Engineer: What is the target?

Analyst: An SMI1/KNR4 family protein from Phenylobacterium sp., or possibly one domain of it.

Engineer: The target sequence is: MKPAALALQRFADKWGDPDLLPELVDSGDLAITEHRMGRRFPEAYVHAVTLVGLPLPTLSLSNSLIEADADASDIEAFFTPEEITAGLNAHRTAATPAAFVAFASDSCGDRYGFLCTPGNGARPAEGAVFQMDHETGEVTDVADSFLDWLLDYNQIAFVHFDEA

The starting design, a 78-residue minibinder, is: SSPYTPKEQKKIKRLSHKLVRPMKKKMPEDAGQFEKELEEFIEEKEKDPNITAKELLKMMLQFYAESLKELKEKKANQ

Structure prediction before any mutation:
């Protein structure tokens, strides 16, 4: 596996429900999404979600973030290609770069995404991850790459939460 | 007014939303009452100046686990 796919698998193993496999992403569905938005996702993201799928974090992530007093956000969902398309205009304001495309959300509605430039140019190998504030639409840099963003979560010490 | 920083308030809000969703999935008939009780729990704990944001977040997780356990036991005894 390439590094980002391995990191996403570790994220799924560490933070996901052990009884649920991540939902795989069809490469054709991603290609349709890229065509509709006129933009390309980073290669690292495409390889990771098509090989591993979309993890669904549990309350163990929430508990572990609390125990570590971590600044990382409590991720709720990774979007399917259809959800990415449906959400392209969500929470946008004049402050939101046109290039911003969200791939995930947290519980408060903040979104996490890439700045995807328009056109049919070469697919970038990686992309920095940005957080979009759901109230203002402003985006801020939160990781230098998709791989680094995943590693920020994977380095947090696991503290199990028993949901009874 | 809240005794917590804006960042801490955002963490509390995020966890509150995250706890309501699995409660809705597992106990759909009880989730509305749980959400109300959780909000009241948070408001009451915010009045105590000795409770840190981290402690409140831990209490919210415990509140969820105890609520879910009680609701499951109640349904098992029906």
């Amino acid at each position: 596996m390439k590094p980002a796919a391995l990191a996403l698998q570790r994220f799924a193993d560490k933070w996901g429900d052990p009884d649920l496999l991540p939902e795989l992403v069809d490469s054709g569905d991603l290609a349709i999404t890229e065509h509709r938005m006129g933009r390309r996702f980073p290669e690292a993201y495409v390889h990771a979600v098509t090989l591993v799928g979309l993890p669904l974090p549990t309350l163990s992530l929430s508990n572990s973030l609390i125990e570590a007093d971590a600044d990382a956000s409590d991720i709720e969902a990774f979007f399917t290609p259809e959800e990415i398309t449906a959400g392209l205009n969500a929470h946008r304001t004049a402050a939101t770069p046109a290039a911003f495309v969200a791939f995930a959300s947290d519980s408060c509605g903040d979104r996490y995404g890439f700045l995807c430039t328009p056109g049919n140019g070469a697919r970038p190998a990686e992309g920095a991850v940005f957080q979009m504030d759901h109230e203002t639409g402003e985006v801020t840099d939160v990781a230098d790459s998709f791989l680094d963003w995943l590693l920020d979560y994977n380095q947090i010490a696991f503290v199990h939460f028993d949901e009874a | 007014s809240s005794p917590y920083t804006p960042k801490e308030q955002k963490k509390i809000k995020r966890l509150s939303h995250k706890l309501v969703r699995p409660m809705k999935k597992k106990m759909p008939e009880d989730a509305g009452q749980f959400e109300k009780e959780l909000e009241e729990f948070i408001e009451e704990k915010e009045k105590d100046p000795n409770i840190t944001a981290k402690e409140l977040l831990k209490m919210m997780l415990q509140f969820y686990a105890e609520s879910l356990k009680e609701l499951k036991e109640k349904k098992a005894n029906q």

Where does it sit?

Analyst: Its first and third helices cover an acidic surface that includes target D69, D71, E76, D106 and D110, beside hydrophobic L59, I66 and F161. All structures and outcomes here are computed, so they are plausible but untested. Each variant is compared with the template, the best design so far.

Engineer: What about H to F at position 17 with K to R at position 58?

Analyst: In the first helix, H17 touches target S107 and hydrogen-bonds to its backbone. In the third, K58 lies against target I66 and pairs with E67. The variant is predicted to boost binding and becomes the template. F17 covers S107 and C108, while R58 keeps the salt bridge. The larger ring may bury more surface, but either edit could be responsible.

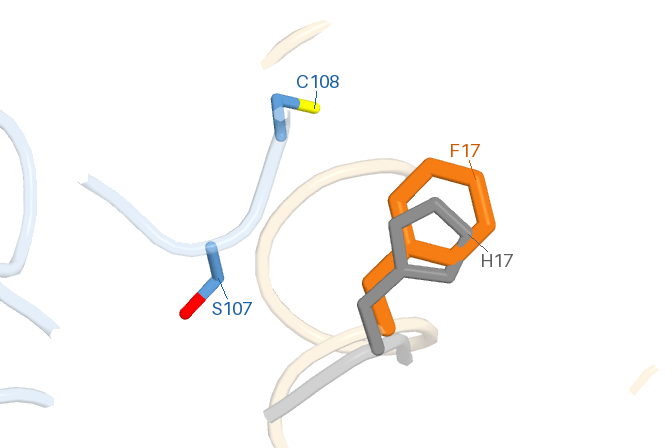
H to F at position 17 beside S107 and C108, with the old side chain gray, the new one orange and target residues blue. The close-ups each come from a single predicted structure, whose polar contacts are dashed; the text follows the consensus of the predictions, so the two can differ.

Engineer: And R to Q at position 21 with K to E at position 54?

Analyst: R21 forms a salt bridge with target E76, and K54 contacts target I66 and E67. Predicted affinity falls, so the template stands. Q21 only grazes E76, and E54 puts a negative charge near target D69. Lost attraction and added repulsion probably both count.

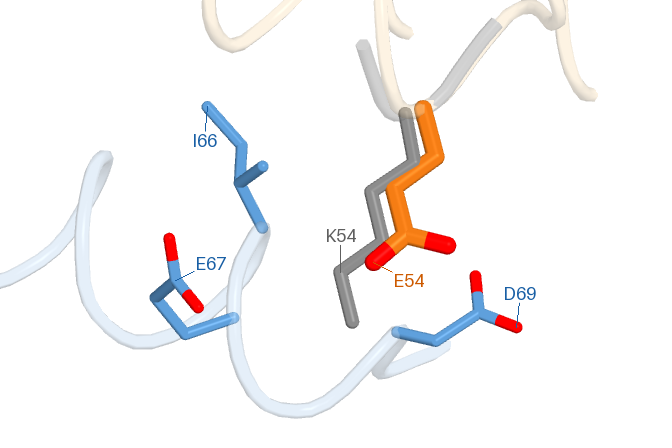
K to E at position 54, near target I66, E67 and D69.

Engineer: How about K to G at position 7 and K to L at position 54?

Analyst: K7 pairs with target D71, and K54 hydrogen-bonds to the backbone of target E67. This is predicted to be deleterious and is set aside. G7 has no lasting contact, and L54 keeps only I66. Both polar links disappear, and glycine may also loosen the helix.

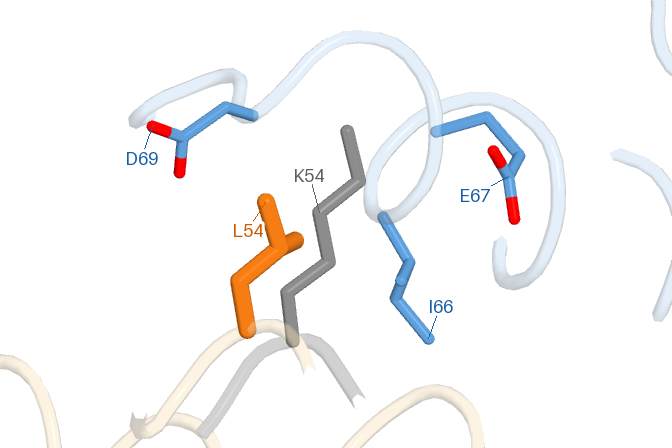
K to L at position 54, with target I66, E67 and D69.

Engineer: Suppose we take K to I at position 10 and R to Q at position 14?

Analyst: K10 bridges to target D110 and D133, and R14 to D106 and D110. The pair is predicted to diminish binding sharply, and neither edit is kept. I10 loses touch with the target. Q14 still reaches target S73 and C108, but the aspartate cluster is left without these positive partners, a likely cause.

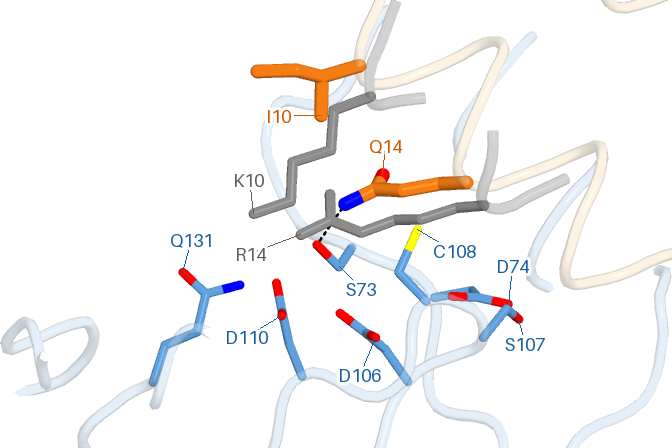
R to Q at position 14 and K to I at position 10, around target S73, D106, C108 and D110.

Engineer: What comes of Q to L at position 9 with R to K at position 58?

Analyst: Q9 has no stable target contact, while R58 pairs with target E67. Predicted affinity falls, and the template stays. L9 is also off the interface, and K58 retains the bridge. Arginine may suit this spot better, but the contacts offer no clear explanation.

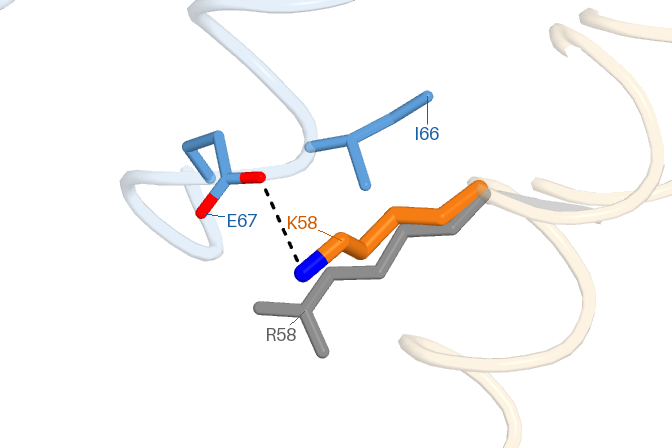
R to K at position 58, beside target I66 and E67.

Engineer: And K to E at position 10 with Y to F at position 64?

Analyst: K10 has its aspartate partners, and Y64, in the third helix, rests against target L59 and F161. The variant is predicted to be highly damaging and is dropped. E10 makes no lasting contact, and F64 keeps only L59. Reversing the charge facing target D110 and D133 is a plausible cause, though the missing hydroxyl could contribute.

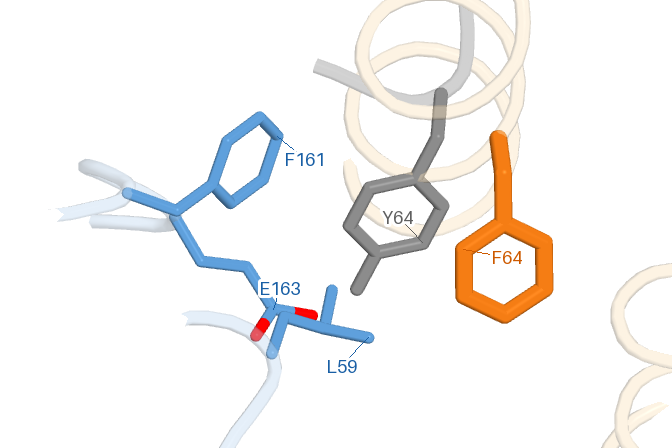
Y to F at position 64, near target L59, F161 and E163.

Engineer: What about K to D at position 13 and A to I at position 65?

Analyst: K13 touches target C108 and pairs with E135, while A65 just brushes target F161 and D162. Predicted affinity falls steeply, so both are discarded. D13 loses those contacts, and I65 sits against F161 and E163. The added packing apparently cannot offset a negative charge near E135, or the bulk is itself unwelcome.

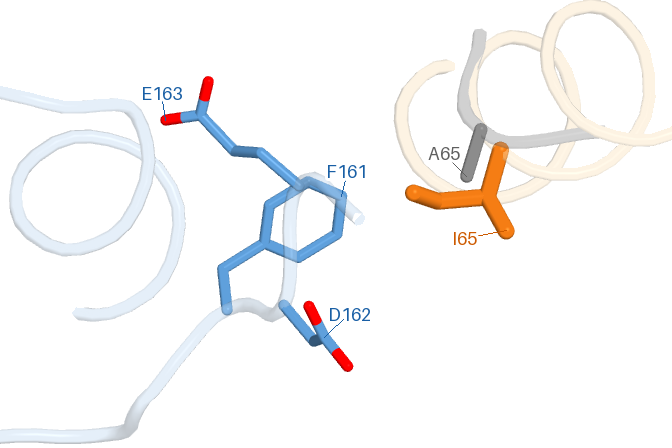
A to I at position 65, beside target F161, D162 and E163.

Engineer: How does K to I at position 10 fare with R to Q at position 21?

Analyst: The old residues pair with target D110 and D133, and with E76, respectively. This is predicted to diminish binding and is not kept. Neither replacement preserves those bridges. The loss is smaller than when I10 accompanies Q14, suggesting that glutamine costs more at position 14 than at 21.

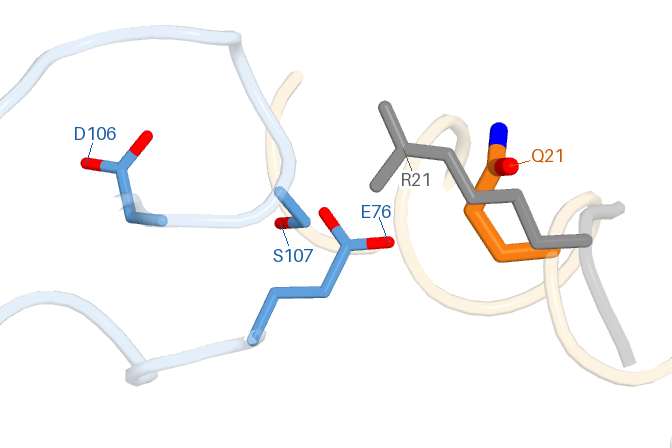
R to Q at position 21, near target E76, D106 and S107.

Engineer: And P to L at position 22 with D to E at position 30?

Analyst: Neither P22, in the first helix, nor D30, in the second, holds a steady target contact. The combination is predicted to be beneficial and joins the template. L22 now meets target L59, while E30 remains off the interface. Leucine may add hydrophobic burial and steady the helix, although its effect is not isolated.

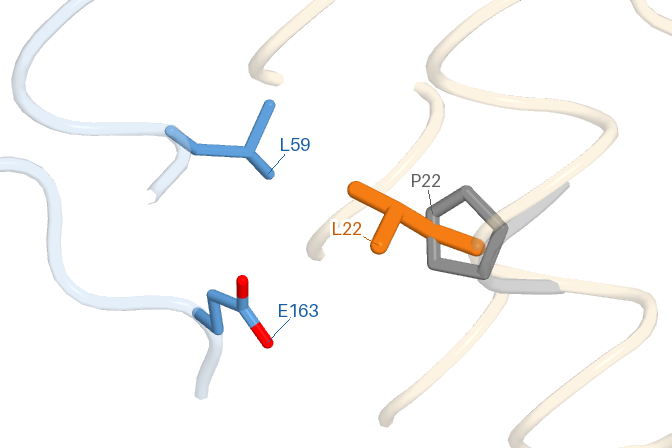
P to L at position 22, with target L59 and E163.

Engineer: What about K to Y at position 11 and Y to V at position 64?

Analyst: K11 pairs with target D69 and hydrogen-bonds to the A70 backbone, and Y64 leans on target L59. The variant is predicted to be strongly deleterious, leaving the template unchanged. Y11 instead hydrogen-bonds to target D71, and V64 scarcely reaches L59 or F161. Losing both charge and hydrophobic coverage may explain it.

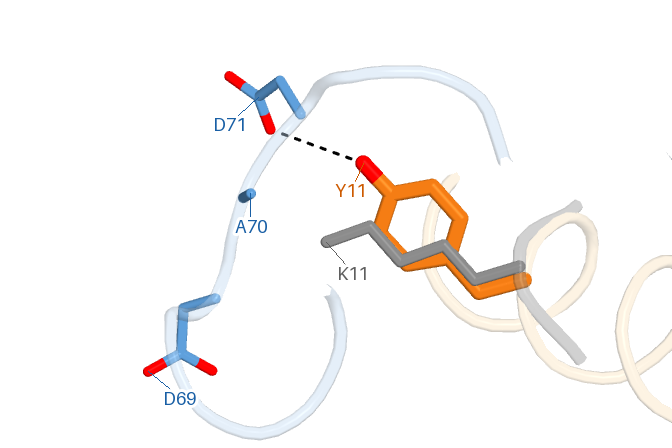
K to Y at position 11, beside target D69, A70 and D71.

Engineer: And K to R at position 11 with R to Q at position 21?

Analyst: K11 holds target D69 and A70. In this template, R21 engages target E76 and the S107 backbone. Predicted affinity falls a long way, and both edits are dropped. R11 keeps D69 but trades the A70 backbone for that of target L65, and Q21 loses contact. Binder K10 also lets go of target D133, so charge alone may not suffice at position 11.

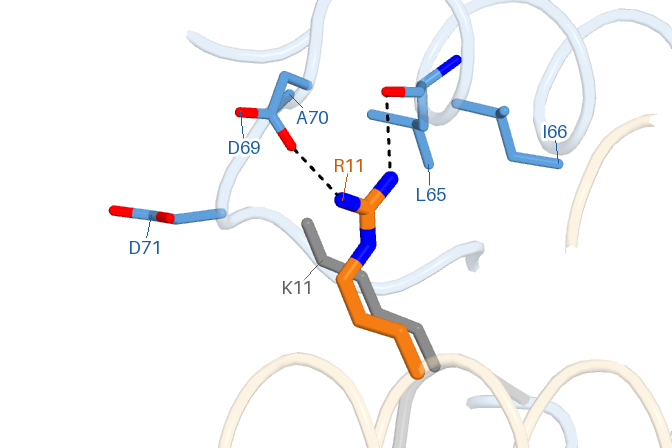
K to R at position 11, among target L65, I66, D69, A70 and D71.

Engineer: How about S to Y at position 16 and L to Q at position 57?

Analyst: S16 has no regular target partner, and L57 lies against target I66. The variant is predicted to be advantageous and becomes the template. Y16 stays off the interface, and Q57 still touches I66. Binder K18 gains a bridge to target E76 but loses other contacts, so the reason is unclear.

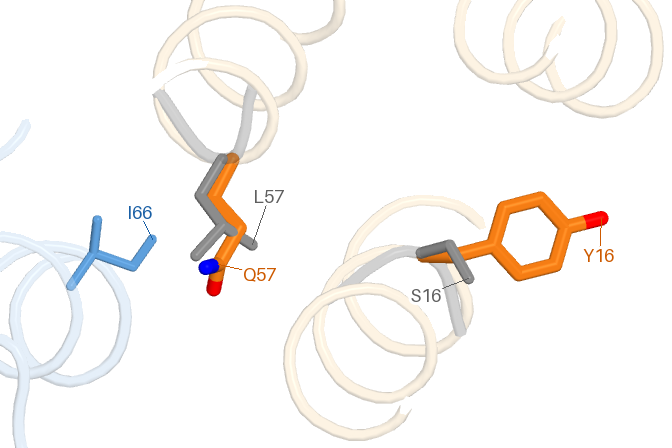
L to Q at position 57 and S to Y at position 16, with target I66.

Engineer: What follows from R to Y at position 21 and R to I at position 58?

Analyst: These arginines pair with target E76 and E67, respectively. Replacing them is predicted to diminish binding greatly, so they stay. Y21 and I58 make only glancing contact, and the vanished salt bridges probably account for the drop.

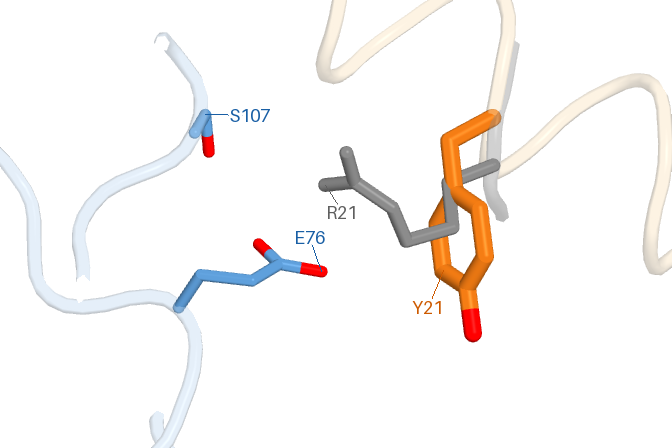
R to Y at position 21, near target E76 and S107.

Engineer: And K to N at position 7 with K to N at position 13?

Analyst: K7 pairs with target D71, and K13 with target E135. This is predicted to be damaging, and the lysines remain. N7 hydrogen-bonds to D71, while N13 only skims target C108. Short, neutral amides seem poor substitutes for long, positive side chains here.

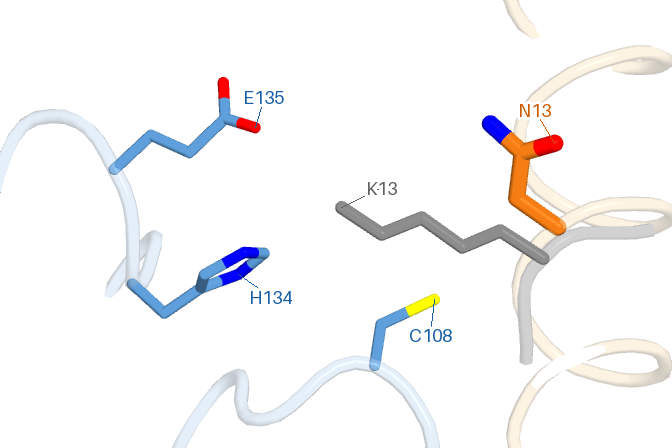
K to N at position 13, with target C108, H134 and E135.

Engineer: What about K to R at position 10 and R to F at position 58?

Analyst: K10 touches target C108 and bridges to D110 and D133, while R58 pairs with target E67. Predicted affinity falls markedly, and the template holds. R10 keeps its bridges but not C108, and F58 lies against target I66 and E67 without a charge pair. That lost pairing is a likely cause, though arginine may also fit position 10 poorly.

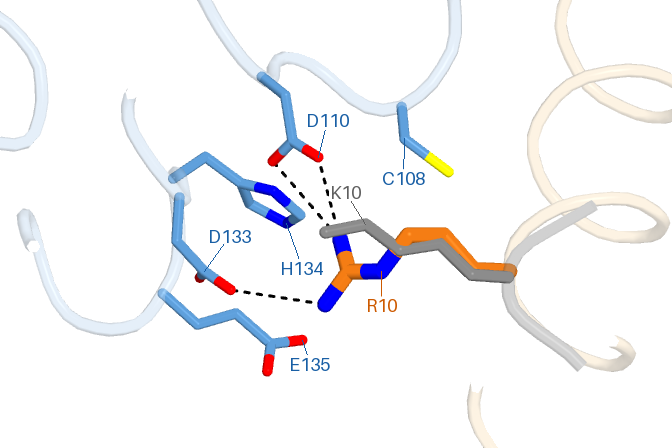
K to R at position 10, near target C108, D110, D133, H134 and E135.

Engineer: Which design is best overall?

Analyst: The one carrying Y16, F17, L22, E30, Q57 and R58. Its modelled interface is confident, and its predicted binding is far better than the starting design's.

Its sequence is: SSPYTPKEQKKIKRLYFKLVRLMKKKMPEEAGQFEKELEEFIEEKEKDPNITAKELQRMMLQFYAESLKELKEKKANQ

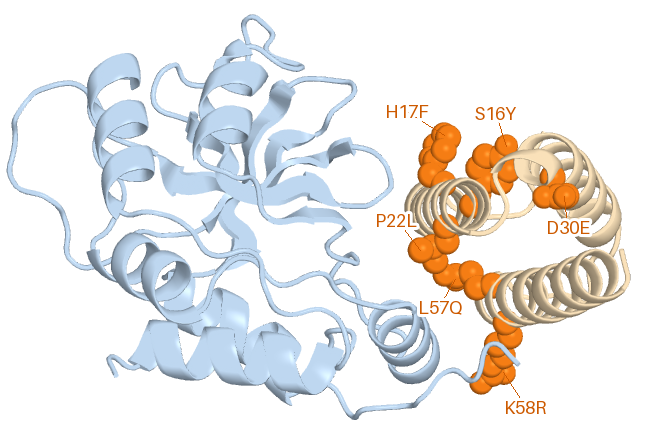
The final complex, with the target pale blue, the binder pale orange and side chains that differ from the start as orange spheres.

Engineer: What does this target want from a binder?

Analyst: The predictions favor long, positive side chains facing its acidic residues: binder K7 at D71, K11 at D69, K10 and R14 at the D106, D110 and D133 cluster, K13 at E135, R21 at E76, and K54 and R58 at E67. They also favor hydrophobic cover, with binder F17 on target C108, and L22, L61 and Y64 around target L59. Because the edits come in pairs, individual contributions remain uncertain. The predictions argue against neutralizing or reversing those charges, shrinking position 64, or assuming that lysine and arginine are interchangeable.